# Editing a minibinder against an EthD domain protein

The target was an EthD domain-containing protein from Rhodobacterales.

Target sequence: MGSERQDVKRTSFLAAKDGIERDDFIAYWTGIHAPIAAKLPGLVHYSISILDGAQALRSPGGREVIGFATLGFASDADVGPAVGSPEGAAAARDLENFAEEVLRFEVQDTVLID

Starting binder: SKLQELKDMLDFMKQILQYFKKNNMNEKTRELLKASRKEAKELLKNADDEQKKAIKDFQKYLDEFEKSL

Backbone model:
Amino acid sequence: MGSERQDVKRTSFLAAKDGIERDDFIAYWTGIHAPIAAKLPGLVHYSISILDGAQALRSPGGREVIGFATLGFASDADVGPAVGSPEGAAAARDLENFAEEVLRFEVQDTVLID
Amino acid sequence: SKLQELKDMLDFMKQILQYFKKNNMNEKTRELLKASRKEAKELLKNADDEQKKAIKDFQKYLDEFEKSL
């Protein structure tokens, strides 16, 4: 019924901080961090993908990249208010408890199948 | 060095593209390919001669990678 939607997606690749084992990292990320990040205002998509450890990707610093998360917003104008919100600040603070962000990228997508 | 840091990050982006392709993650592949092209253009704006060569080699890689999809 509605018009074709243009989403902004932010994808972040994460490695564990020193001293955090892979299984503990995944449990914290999905169990503690994700509920905090899911509260971002304007969020229309949120997914976490855990990479198969047998096909490990290595950051430039040699750390295992454990996975990536994708946050989606309905428009570019929604990103700043979400990141700058109290919820955005809480998510950013919590990220520092367990993760190193290795790479982040953003795209604008035409959503063809939803 | 800054040049080596640039090369290492470009190589990491290549690794991710190959991983997504190998695992049939077509939406993520296209997303990263688009983001990679945008980033390469931004990086060229302030690149010195050695950095420009690395970035242009990366752009050529992206062109060949896209043909392989």

All structures and effects on binding described here were computed, and none was tested by experiment.

## 1. Tyr19Glu and Ala35Thr

Tyr19Glu with Ala35Thr ranked far lower than the starting binder, the first incumbent. Tyr19, on the binder's first helix, had rested against target Leu51, Gln55 and Leu57, while Ala35, on the second, met target Phe105. The new design could not be placed reliably. Both edits brought polar groups to largely oily surfaces, a plausible cost.

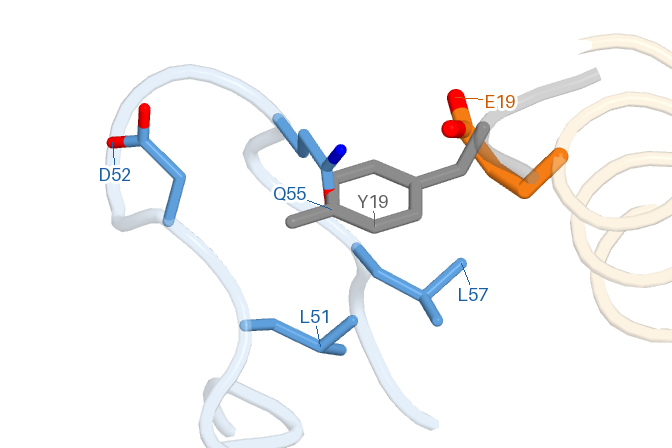
Tyr19Glu near target Leu51, Gln55 and Leu57, with the old side chain gray, the new one orange and target residues blue. The close-ups each come from a single predicted structure, whose polar contacts are dashed; the description keeps to bonds found in a majority of the models.

## 2. Phe12His and Ile16Leu

Phe12His and Ile16Leu were predicted to diminish binding severely. Binder Phe12 had nestled among the target's Arg58–Pro60 loop, Val65, Val102 and Leu103, and Ile16 had touched target Phe13. No dependable complex emerged. Histidine may have been too polar for that hydrophobic site, though leucine's different branching could also have mattered.

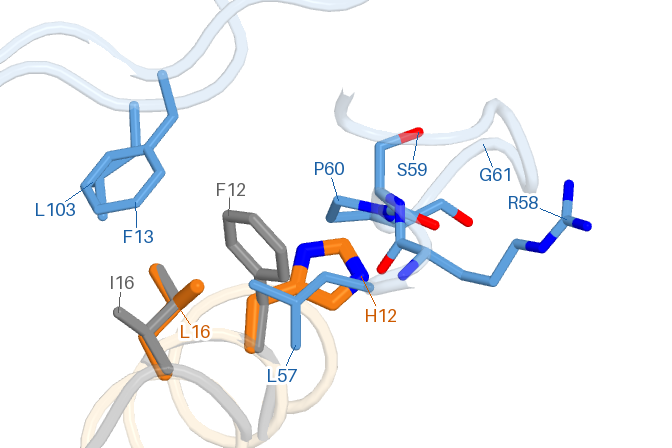
Phe12His and Ile16Leu, laid onto the incumbent's pose, with target Phe13, Leu57–Gly61 and Leu103.

## 3. Met9Tyr and Glu31Arg

The design carrying Met9Tyr and Glu31Arg ranked lower. Binder Met9 had only grazed target Pro60, Val102 and Leu103. Glu31 had lain on target Val107, close to the similarly charged Asp109. Arginine might have relieved that repulsion, but the binding mode became uncertain, leaving the cause unclear.

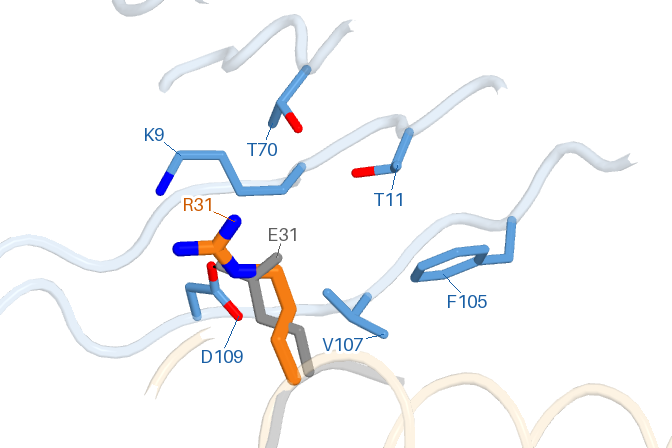
Glu31Arg among target Lys9, Phe105, Val107 and Asp109.

## 4. Asp8Phe and Ala35Val

With Asp8Phe and Ala35Val, the binder was predicted to bind more weakly. Its Asp8 had brushed target Pro60, and Ala35 had sat against target Phe105. Both replacements offered more hydrophobic surface, yet no convincing placement resulted. Perhaps there was too little room for one of them.

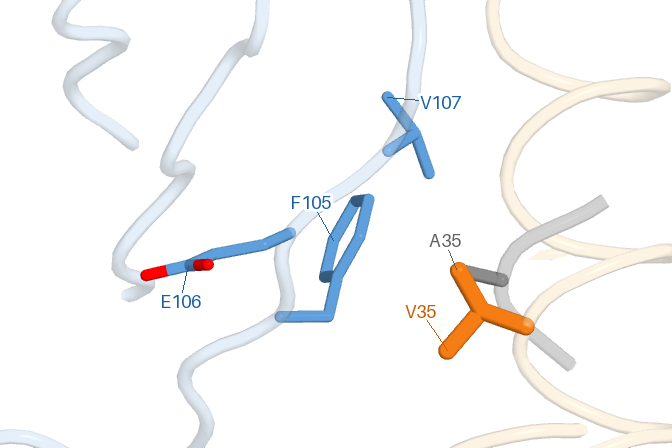
Ala35Val beside target Phe105, Glu106 and Val107.

## 5. Phe20His and Asn23Gln

Phe20His plus Asn23Gln was predicted to be very harmful. Binder Phe20 had joined target Phe13 and Phe68 in an aromatic cluster, and Asn23 had hydrogen-bonded to target Gln55. The new complex was too uncertain to inspect. A more polar ring could have weakened the cluster, and a longer amide could have overshot its partner.

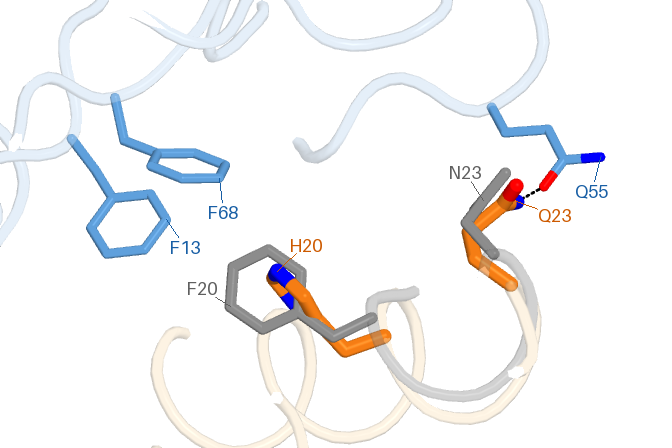
Phe20His and Asn23Gln with target Phe13, Gln55 and Phe68.

## 6. Met25Phe and Glu31Asp

Combining Met25Phe and Glu31Asp gave a design predicted to bind worse. Met25, in the loop between the binder's helices, had leaned on target Phe68, and a rigid ring may have fitted less readily. Aspartate kept Glu31's charge with less reach toward target Val107. Without a trustworthy model, neither explanation could be checked.

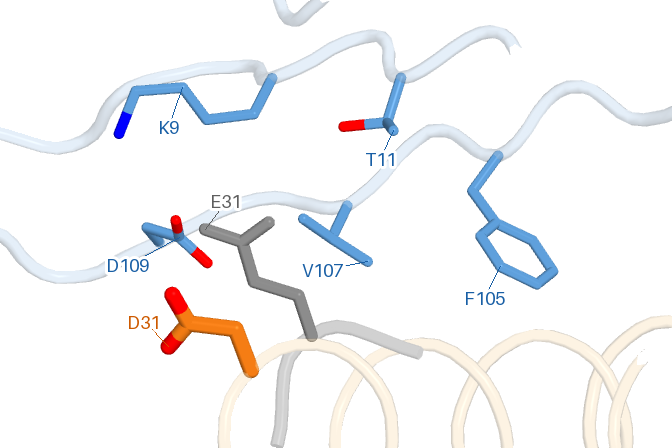
Glu31Asp near target Lys9, Val107 and Asp109.

## 7. Met13Tyr

Met13Tyr was predicted to boost binding, and this design became the incumbent. On the binder's first helix, methionine had scarcely reached target Leu103, whereas tyrosine packed against it. The broad ring probably covered the leucine more effectively. Farther away, binder Lys28 gained a hydrogen bond to target Thr11.

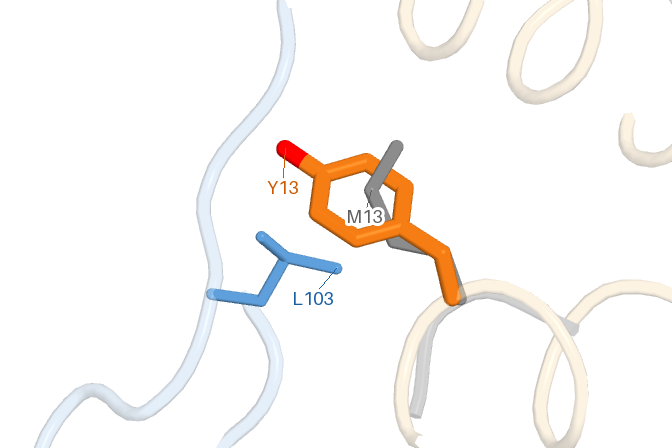
Met13Tyr next to target Leu103.

## 8. Phe12Asp and Gln15Leu

Phe12Asp together with Gln15Leu ranked far below the incumbent, with no reliable binding mode. Aspartate put a charge where the binder's Phe12 ring had been enclosed, which was likely costly. Gln15 had touched target Leu57 and hydrogen-bonded to the backbone of target Arg58, a bond that a leucine side chain cannot make.

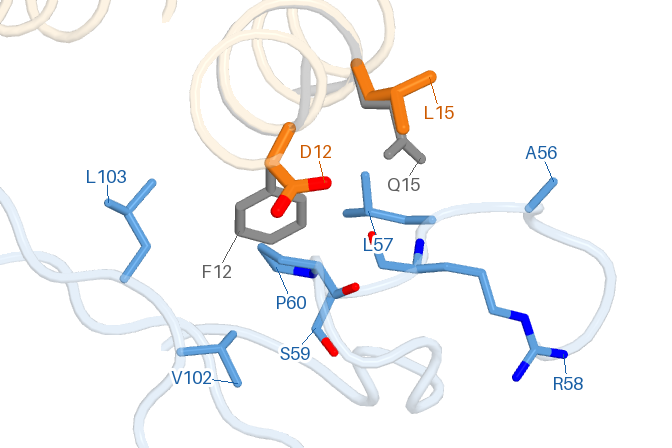
Phe12Asp and Gln15Leu, overlaid on the incumbent's pose, with target Ala56–Pro60, Val102 and Leu103.

## 9. Tyr19Leu and Leu32Ala

Tyr19Leu and Leu32Ala were predicted to be helpful, and both were carried forward. Binder Leu19 kept tyrosine's contacts with target Leu51 and Gln55, and Ala32 still met target Phe105. Binder Arg30 also gained a salt bridge to target Asp109. The smaller nonpolar side chains may have let the helices settle more comfortably, although neither edit was tested alone.

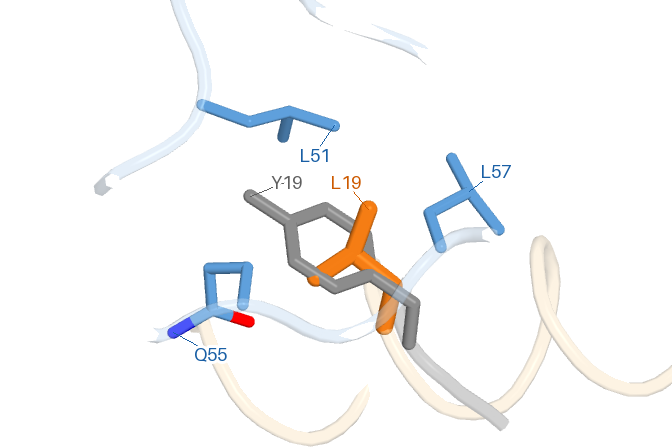
Tyr19Leu against target Leu51, Gln55 and Leu57.

## 10. Lys34Ile and Lys41Glu

Pairing Lys34Ile with Lys41Glu was predicted to make binding much weaker. Binder Lys34 had lain along target Val107 and formed a salt bridge with Asp109, while Lys41 had no persistent target contact. The edits removed that bridge and made the second helix more negative, but the modeled complex was too doubtful to show whether either mattered.

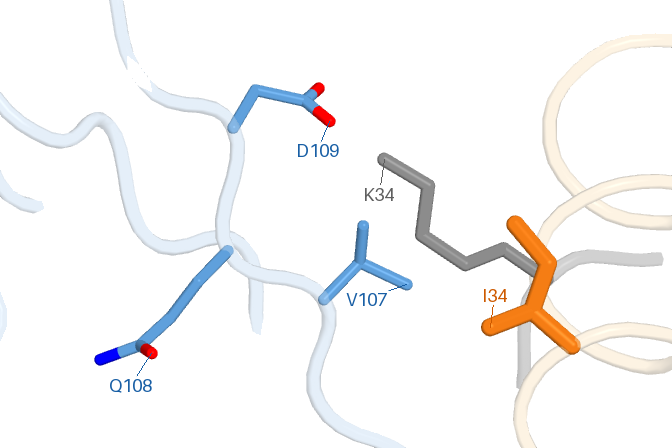
Lys34Ile, placed on the incumbent's pose, beside target Val107, Gln108 and Asp109.

## 11. Asp8Arg and Lys34Phe

Asp8Arg and Lys34Phe ranked much lower and yielded no credible placement. Binder Asp8, now packed against target Pro60, became longer and opposite in charge. Phenylalanine could not preserve Lys34's pairing with target Asp109, and its ring may have sat awkwardly on Val107.

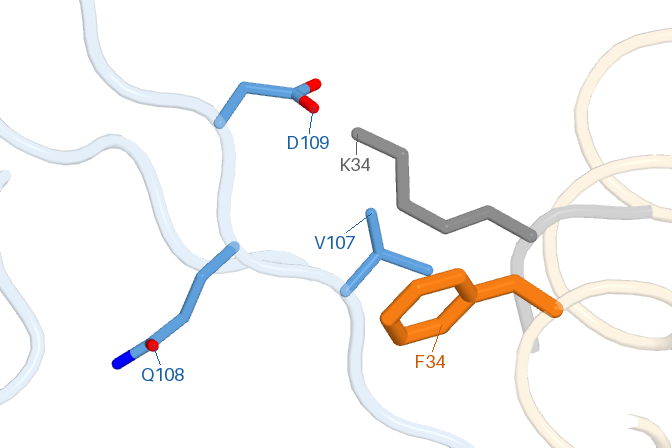
Lys34Phe, superimposed on the incumbent's pose, near target Val107, Gln108 and Asp109.

## 12. Phe12Val and Glu31Ile

The Phe12Val and Glu31Ile design was predicted to bind far worse, and its position on the target was unresolved. Valine was hydrophobic but probably too small to fill the space of binder Phe12. Isoleucine also gave up the salt bridge that Glu31 made with target Lys9 in the incumbent.

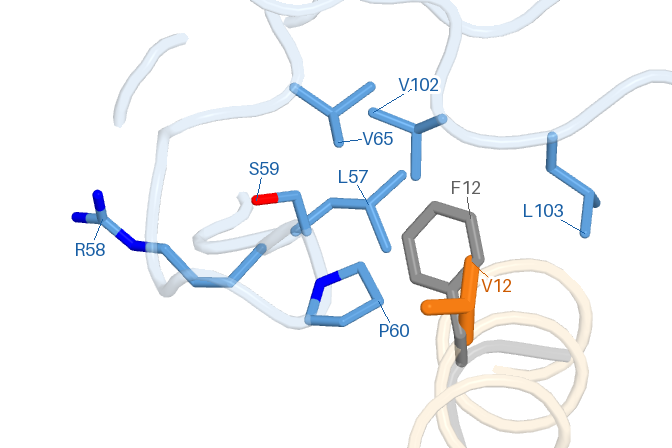
Phe12Val among target Leu57–Pro60, Val65, Val102 and Leu103.

## 13. Lys34Ile and Glu39Ala

Lys34Ile with Glu39Ala was predicted to bind more tightly and took over as the incumbent. Binder Ile34 retained the contact with target Val107, so the lysine's bridge to Asp109 was evidently dispensable here. Neither residue at binder position 39 steadily touched the target. Alanine may have favored the helix or offset the lost positive charge, but the contacts did not explain the contrast with design 10.

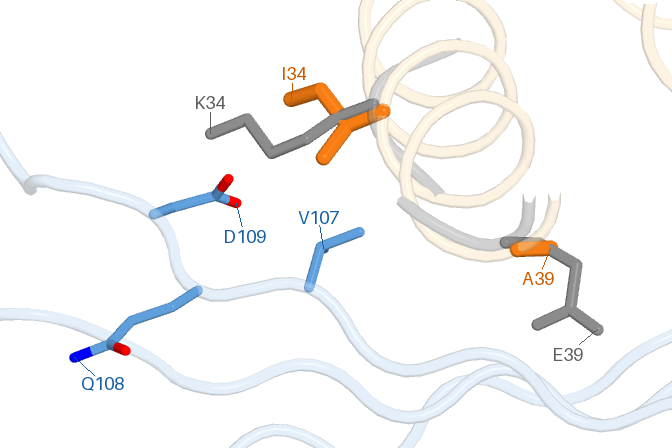
Lys34Ile and Glu39Ala, with target Val107, Gln108 and Asp109.

## 14. Lys41Glu and Leu43Tyr

Lys41Glu and Leu43Tyr ranked higher, and both were kept. These second-helix positions had no lasting target contact before or after, although binder Met9 now packed on target Pro60. Any benefit was presumably indirect. Both edits from design 10 were now present in a better-ranked binder, suggesting that their effects depended on the surrounding sequence.

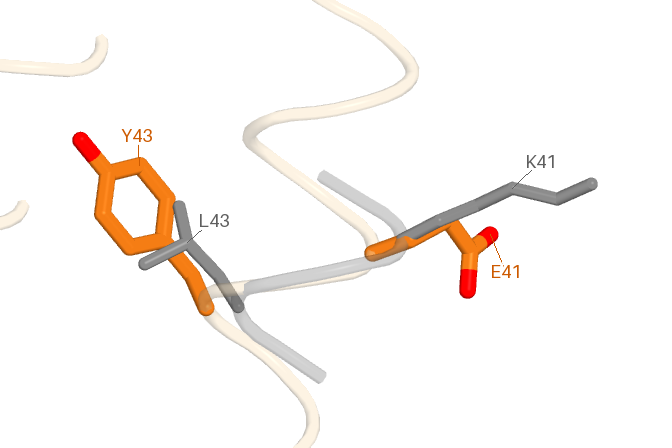
Lys41Glu and Leu43Tyr, with no target residue close enough to be drawn.

## 15. Glu31Arg and Ala35Val

Together, Glu31Arg and Ala35Val were predicted to diminish binding sharply. Binder Arg31 stayed on target Val107 and hydrogen-bonded to the Gln108 backbone, but the salt bridge to target Lys9 was gone. Val35 still touched target Phe105. Binder Lys28, Arg30 and Ile34 lost their respective contacts with target Thr11, Asp109 and Val107, as though the added bulk or reversed charge had shifted the second helix.

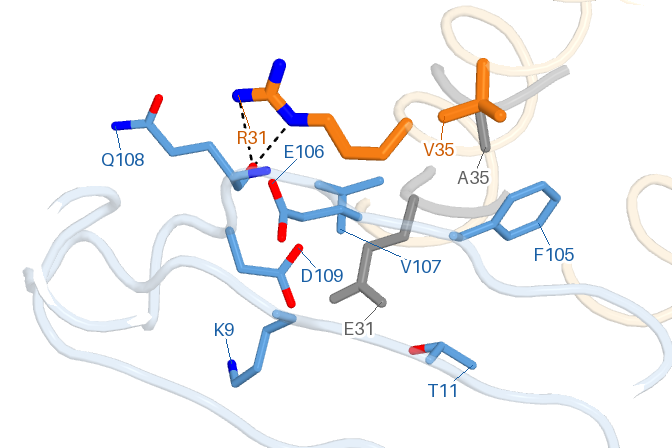
Glu31Arg and Ala35Val with target Lys9, Phe105, Val107, Gln108 and Asp109.

## 16. Glu31Lys and Ile34Tyr

Glu31Lys plus Ile34Tyr ranked far lower. Binder Lys31 bridged to target Asp109 in place of glutamate's pairing with Lys9, and Tyr34 failed to keep isoleucine's hold on target Val107. Binder Phe12 gained a contact with target Phe13, but Met25 left target Phe68 and Lys28 lost its hydrogen bonds to target Thr11 and Thr70. Resolving the charge conflict at Asp109 apparently did not repay those losses.

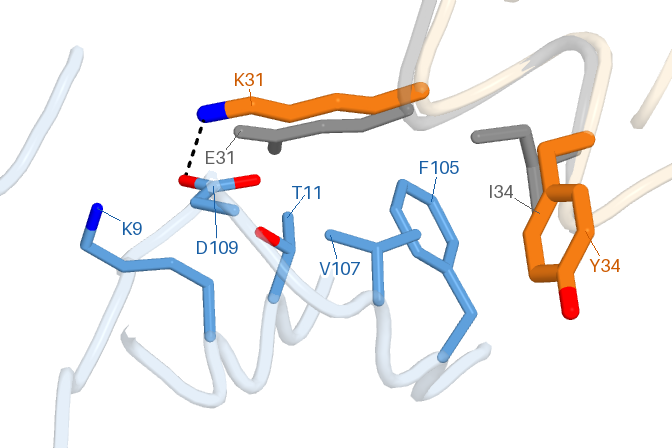
Glu31Lys and Ile34Tyr near target Lys9, Thr11, Val107 and Asp109.

## 17. Phe12Leu and Ile16Leu

Phe12Leu with Ile16Leu was predicted to be strongly harmful, leaving no well-defined complex. Binder Phe12 had spanned the gap from the target's Leu57–Pro60 loop to Val102 and Leu103, while Ile16 had met target Phe13 and Leu57. Both edits preserved hydrophobicity, so shape was the likelier problem.

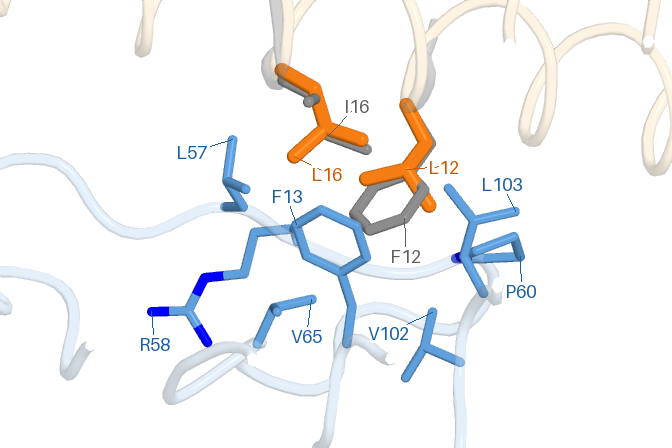
Phe12Leu and Ile16Leu among target Phe13, Leu57, Pro60, Val102 and Leu103.

## The final design and what the target wants

Design 14 was the best overall. It ranked far higher than the start, had a confidently modeled interface, and carried Met13Tyr, Tyr19Leu, Leu32Ala, Lys34Ile, Glu39Ala, Lys41Glu and Leu43Tyr.

Final binder: SKLQELKDMLDFYKQILQLFKKNNMNEKTREALIASRKAAEEYLKNADDEQKKAIKDFQKYLDEFEKSL

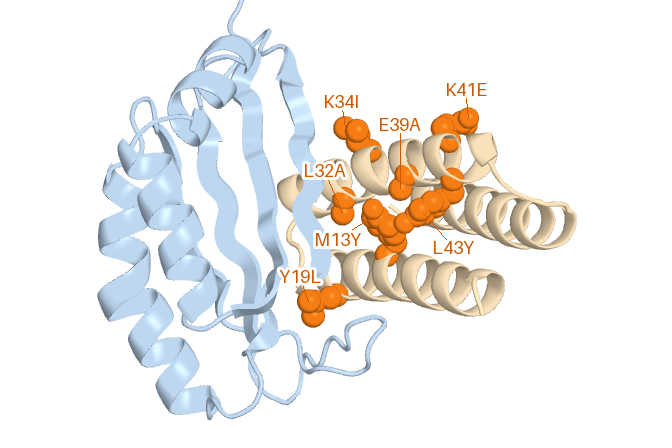
The whole final complex, with the target pale blue, the binder pale orange and the side chains that differ from the start as orange spheres.

On the binder's first helix, the predictions favored a hydrophobic face: Phe12 between the target's Leu57–Pro60 loop and Val102 and Leu103, Tyr13 on Leu103, Ile16 and Phe20 on the target's Phe13, and Leu19 on Leu51. Binder Gln15 and Asn23 supplied hydrogen bonds to the target's Arg58 backbone and Gln55, while Met25 covered target Phe68.

On the second helix, they favored small side chains at 32 and 35 against target Phe105, and isoleucine at 34 on Val107. Polar partners completed the surface: binder Lys28 for target Thr11 and Thr70, Glu27 and Glu31 for Lys9, and Arg30 for Asp109.

Only Met13Tyr was tested alone, so the other preferences remained inferences from paired edits. Within that limit, the predictions argued against smaller or more polar replacements for binder Phe12, polar residues at 19 and 20, an aromatic ring at 34, extra bulk at 35, and replacing Glu31, even though it lay near the target's negatively charged Asp109.